Engineer: The target is an acyl carrier protein from Paenibacillus: MDIGNQVRMLMSVDGCGILQAGEIQDTRTLYDIGLDSLRFMELVILLEERFGIELPDDILEVEPETMVSDIIGAVEACLIKKREQSSYGLTGDEANG

The starting minibinder is: DEERHVEEFIDGLREMAREARDAGLYELYRTLRGLADRFERMYESIVARRRRGELDEEEEREEFRAILRLLKRVFRRLLDYMRREARRQ

Folding the sequences together gives this model.
Amino acid sequence: MDIGNQVRMLMSVDGCGILQAGEIQDTRTLYDIGLDSLRFMELVILLEERFGIELPDDILEVEPETMVSDIIGAVEACLIKKREQSSYGLTGDEANG
Amino acid sequence: DEERHVEEFIDGLREMAREARDAGLYELYRTLRGLADRFERMYESIVARRRRGELDEEEEREEFRAILRLLKRVFRRLLDYMRREARRQ
């Protein structure tokens, strides 16, 4: 399933937010969709659980003008990094373990 | 043991939620209650699978250990949130 759709669902009333998923567009800011500090903390936990990732603290020191797309991008980056670390163990390039 | 530690953490979340509600901090209350509910569902799933014979004792312990790691990160983020809010005040 599309990662963006899953993130937006978690930002909605079906997760930690106050809007329907269809009202959450990638170009809207977290402030604009009603994600205050407490709801954002809940979002981080939901994201980490759903995707099996650990989001870095500096991405989560976000400001009100941070966009929905920025969060989706952070999740995608963590998934790519996690996959690449696993692939190094599988490629047999053991000289740089 | 790991199962007992998970139960203690969930109980702690529920106690914090009750304190937040009593203090009139209703958004914090809802967040803490939601977290406790979610972890309780994870806990109950492990217990049910163990009871059905789908997990042996060691597998059950590993499942609880994974939940404990997530719970510890949750508490770390709660502390970070509270420290940031105190600095804004």

What is the site like?

Analyst: It is mostly helical. The target's stretch from S37 to E49 mixes hydrophobic and charged side chains, with L60 and loop residues G15, C16, E54 and L55 nearby. The starting binder has no reliable placement on it. All structures and binding effects here are model predictions, and experiments might show otherwise.

Engineer: Up, down or flat: how does L78I affect binding?

Analyst: Flat, as predicted. This helix 3 substitution only moves a hydrophobic branch, and the binder stays unplaced. The parent sequence, meaning the best so far, is unchanged.

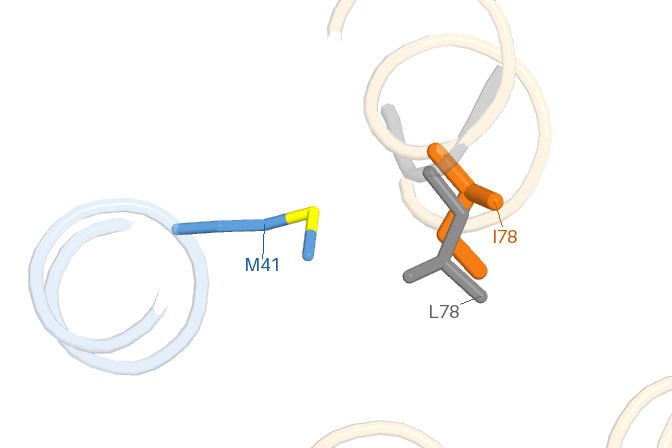
L78I beside target M41, with the old side chain gray, the new one orange and the target blue. Here and below, any dashes link polar atoms that lie close in one sampled model; the text counts only contacts that most of the models share.

Engineer: Would L35I, Y81Q, R84P and E85Y be a step backward?

Analyst: Yes, predicted binding worsens. Proline may disrupt helix 3, but without a dependable pose, contacts cannot explain the loss.

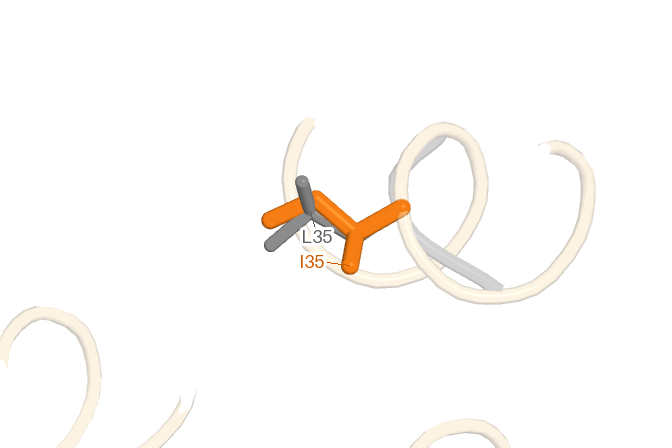
L35I, with the old binder laid onto the new pose and no target residue close enough to draw.

Engineer: Briefly: E27Q and binding?

Analyst: No real effect is predicted. Removing this helix 2 charge leaves the placement uncertain.

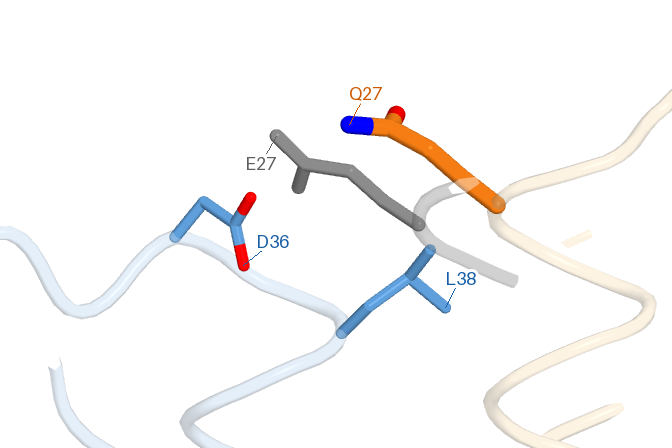
E27Q with target D36 and L38.

Engineer: Is E27Q with R38F, R77Y and D80S a downgrade from the parent sequence?

Analyst: Yes, a predicted downgrade. Helices 2 and 3 both lose charges, but no trustworthy pose shows which loss matters.

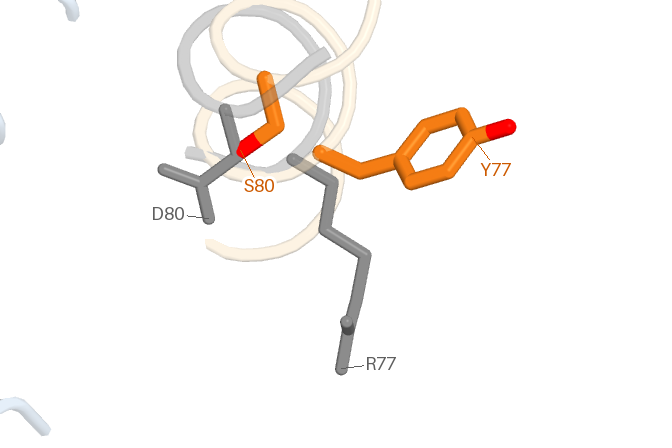
R77Y and D80S, with the old binder laid onto the new pose and no target residue close enough to draw.

Engineer: Up, down or flat for M42S?

Analyst: Up, in the prediction, and it carries forward. The binder now settles into place, with S42 on helix 2 grazing target E49. So light a contact explains little; perhaps methionine's long side chain is an obstacle.

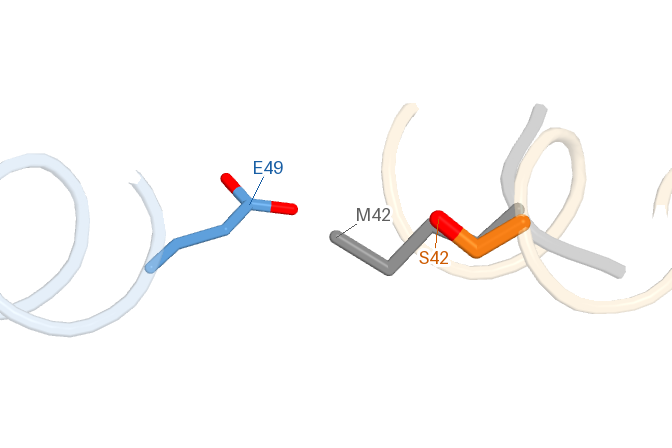
M42S with target E49.

Engineer: Would E27A, E62Q and E85K set the binder back?

Analyst: Yes, modelled binding worsens, and the pose becomes uncertain. In the parent sequence, E27 brushes target L38 and R39, E85 brushes target S37, and E62 has no steady partner. All are acids, so overall charge may matter.

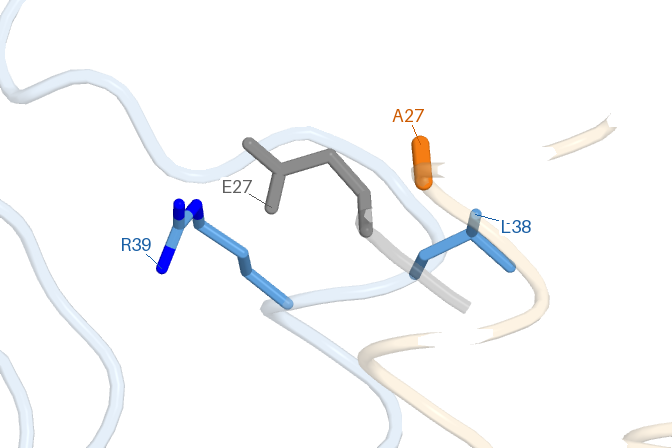
E27A with target L38 and R39.

Engineer: Briefly: T31N?

Analyst: It badly impairs predicted binding. T31 on helix 2 rests against target L38 and E42, and with asparagine no clear pose survives. A polar amide probably fits poorly beside that leucine.

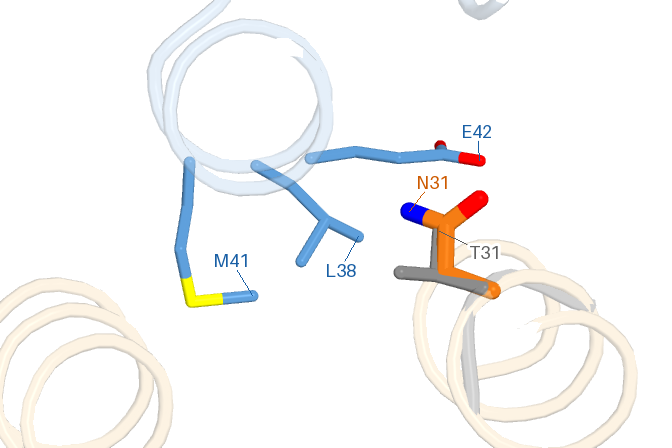
T31N laid onto the earlier pose, with target L38, M41 and E42.

Engineer: Should T31G, G34R and R77M count as a downgrade?

Analyst: No, a large predicted upgrade, and all carry forward. The pose shifts, and G31 only skims target L38. R34 forms a salt bridge with target E42 that glycine cannot, despite lying near the positive target R39. On helix 3, M77 gives up arginine's bridge to target E48 but adds target F40 to its contacts with M41 and L60, a greasy patch suited to methionine. Binder R38 also bridges to target E42, and binder L35 meets target M41, while binder L70 and V74 lose some packing. No single substitution can take the credit.

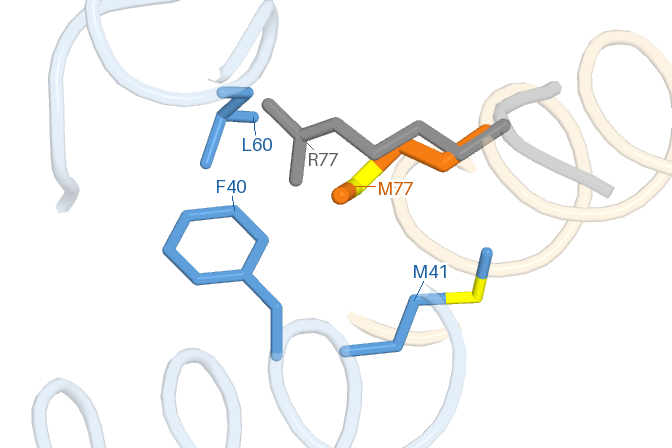
R77M with target F40, M41 and L60, the old binder laid onto the new pose.

Engineer: Up, down or flat for L28K, R34T and Y81F?

Analyst: Sharply down, by prediction. Lysine at 28 on helix 2 loses most of leucine's hydrophobic contact with target L38. T34 touches target E42 but cannot form the salt bridge, and F81 on helix 3 loses target M41.

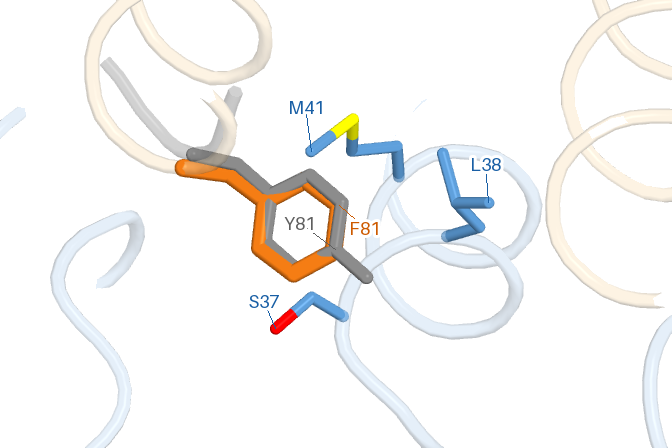
Y81F with target S37, L38 and M41.

Engineer: Would S42I, V74I and F75L be a step backward?

Analyst: No, a predicted step forward, giving a new parent sequence. I42 replaces serine's hydrogen bond to target E49 with packing. On helix 3, I74 extends valine's contact with target M41 to V44 and I45, plausibly filling the hydrophobic surface better. Position 75 has no steady contact either way, and binder R76 gains a bridge to target D57.

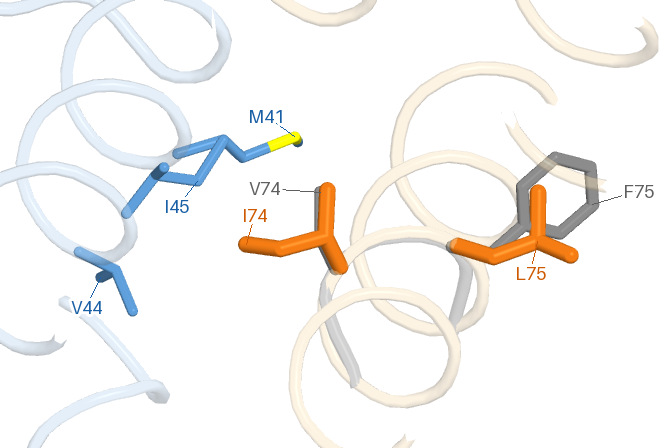
V74I and F75L with target M41, V44 and I45.

Engineer: Briefly: L28K, R34K, F39Y and L70A?

Analyst: They severely impair modelled binding, leaving no reliable pose. In the parent sequence, L28 covers target L38, while F39 and L70 cover target I45, so more polar or smaller replacements may weaken that packing. Lysine keeps the charge at 34 but has less reach.

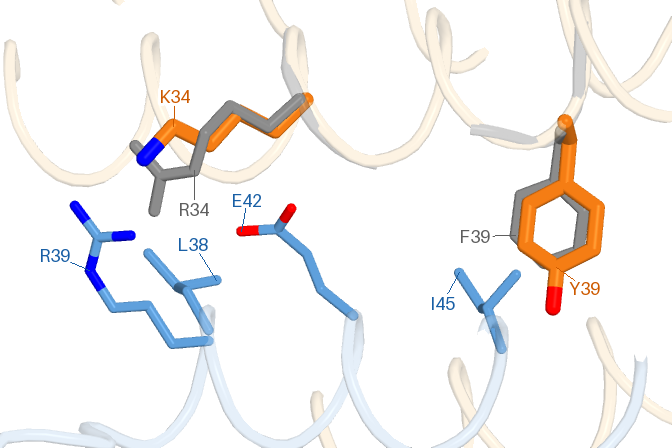
R34K and F39Y laid onto the earlier pose, with target L38, R39, E42 and I45.

Engineer: Is the variant with L35M, R38S and R76W a downgrade?

Analyst: Yes, a predicted downgrade. Binder R38 bridges to target E42, hydrogen-bonds to the target G15 backbone and lies across target I45 and L46. Serine is too short for that and only grazes E42 and I45. M35 keeps target M41 but trades E42 for I45, and W76 loses the bridge to target D57.

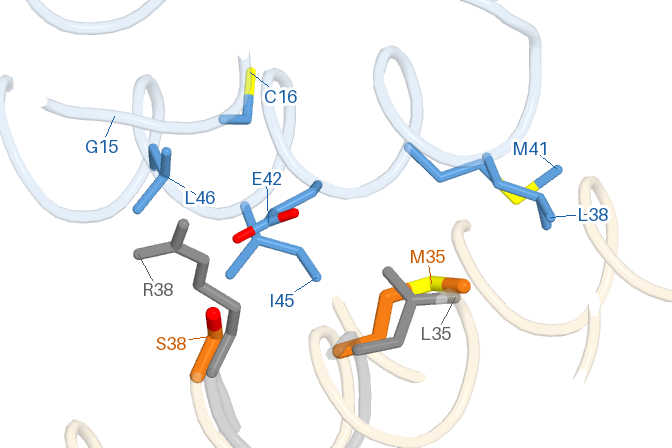
L35M and R38S with target G15, C16, L38, M41, E42, I45 and L46.

Engineer: Up, down or flat for Y29H, L32I, A48E and R69H?

Analyst: Predicted up, and all are kept. The helix 2 substitutions have no steady target contact before or after. On helix 3, H69 hydrogen-bonds to target E54 in place of arginine's salt bridge, and binder R76 lets go of target D57. These contacts do not account for the gain.

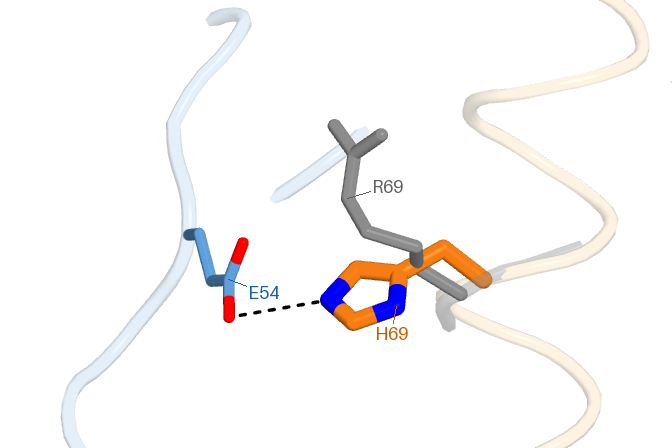
R69H with target E54.

Engineer: Would E27D, R34Y, R38V and M77V be a step backward?

Analyst: Yes, predicted binding falls steeply, and the placement is lost. Both arginines that pair with target E42 are gone, and valine probably cannot match methionine's reach toward target F40, M41 and L60. E27 has only a glancing contact with target L38 to lose.

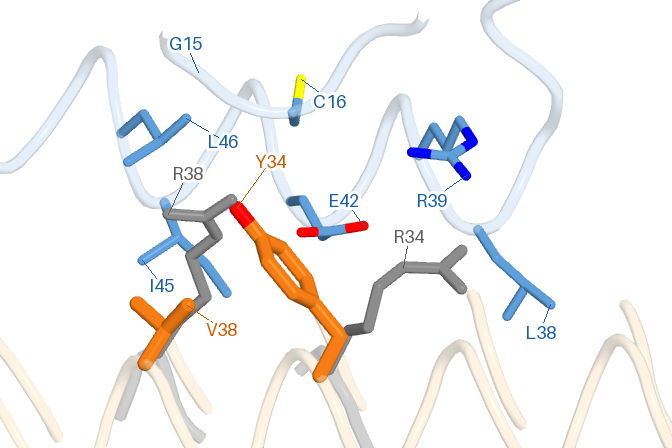
R38V and R34Y laid onto the earlier pose, with target G15, C16, L38, R39, E42, I45 and L46.

Engineer: Briefly: R34Y, F39W and I42A?

Analyst: They greatly impair predicted binding, with no dependable pose. Tyrosine cannot form a salt bridge with target E42, tryptophan may crowd target I45 where phenylalanine fits, and alanine offers target E49 less surface.

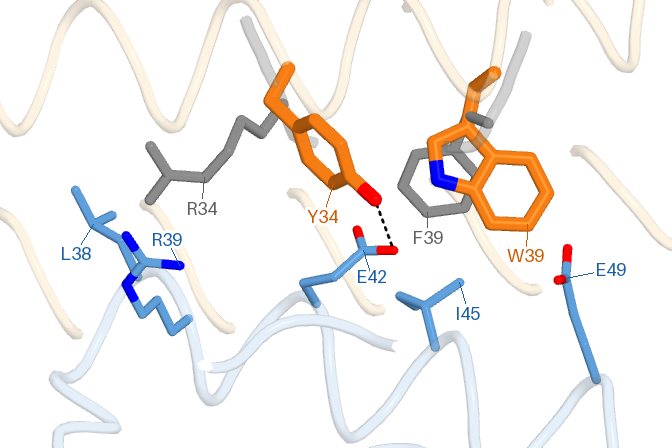
R34Y and F39W with target L38, R39, E42, I45 and E49.

Engineer: Is Y81F alone a downgrade?

Analyst: No, essentially a lateral move in the prediction, so Y81 stays. Either ring lies against target S37, L38 and M41, suggesting the hydroxyl is dispensable. The earlier drop involving Y81F therefore more likely reflects L28K or R34T.

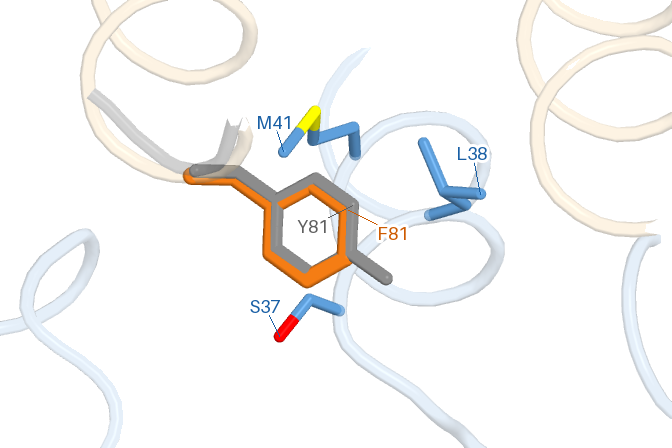
Y81F with target S37, L38 and M41.

Engineer: Up, down or flat for L28V, L35W, R38S and L78F?

Analyst: Predicted down. W35 adds packing against target L38 and I45 and a hydrogen bond to the L38 backbone. But S38 loses its links to target E42 and G15, the shorter V28 hardly reaches target L38, and F78 leaves target M41 for L38. Binder E27 also nears target D36, a like charge. The losses apparently outweigh the gains.

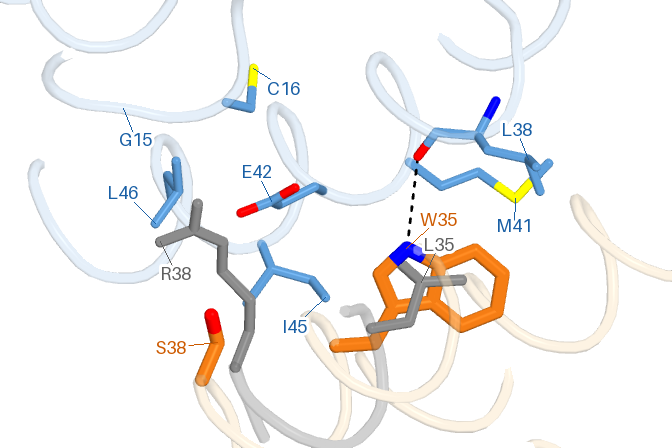
L35W and R38S with target G15, C16, L38, M41, E42, I45 and L46.

Engineer: Would R34V, L35F and L78I be a step backward?

Analyst: Yes, modelled binding is far worse, and the pose is unresolved. Valine removes a salt bridge to target E42, and the other substitutions reshape leucines that rest on target M41, possibly spoiling the fit.

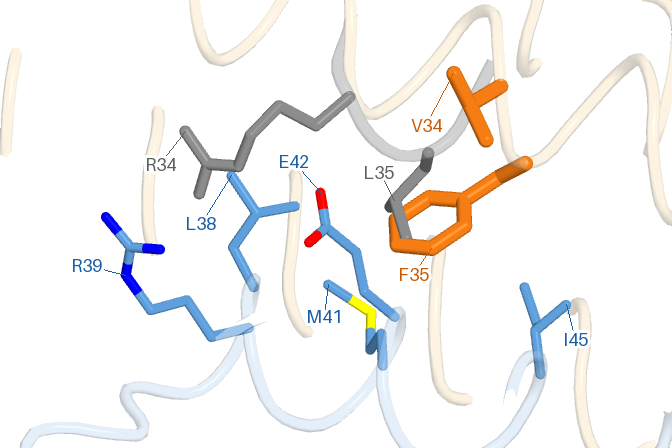
L35F and R34V with target L38, R39, M41, E42 and I45.

Engineer: Which design is best overall?

Analyst: The variant that adds Y29H, L32I, A48E and R69H to the inherited T31G, G34R, M42I (by way of serine), V74I, F75L and R77M. Its predicted binding is far better than the start's, with a confidently modelled interface: DEERHVEEFIDGLREMAREARDAGLYELHRGIRRLADRFERIYESIVERRRRGELDEEEEREEFRAILHLLKRILRMLLDYMRREARRQ

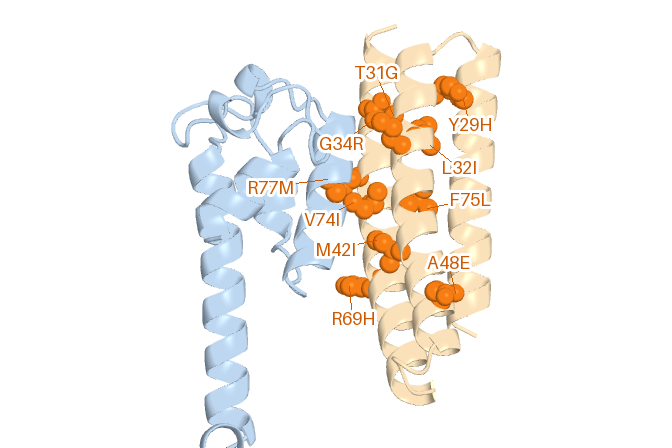
The final complex, with the target pale blue, the binder pale orange and side chains that differ from the start as orange spheres.

Engineer: What does this target want from a binder?

Analyst: The predictions favor hydrophobic packing edged by positive charges. Binder L35, I74, M77 and L78 surround target M41, with M77 also reaching F40 and L60. Binder F39, L70 and I74 cover target I45, while L28 and an aromatic ring at 81 cover target L38. Binder I42 rests on target E49.

For the target's acids, they favor binder R34 and R38 against E42, R73 against E48 and E54, and H69 hydrogen-bonding to E54.

They argue against asparagine at 31, lysine at 28, and replacing R34 or R38. Every variant that replaces R34, even with lysine, is predicted to bind far worse. Of these warnings, only T31N is isolated; the others come from variants with several substitutions and are less certain.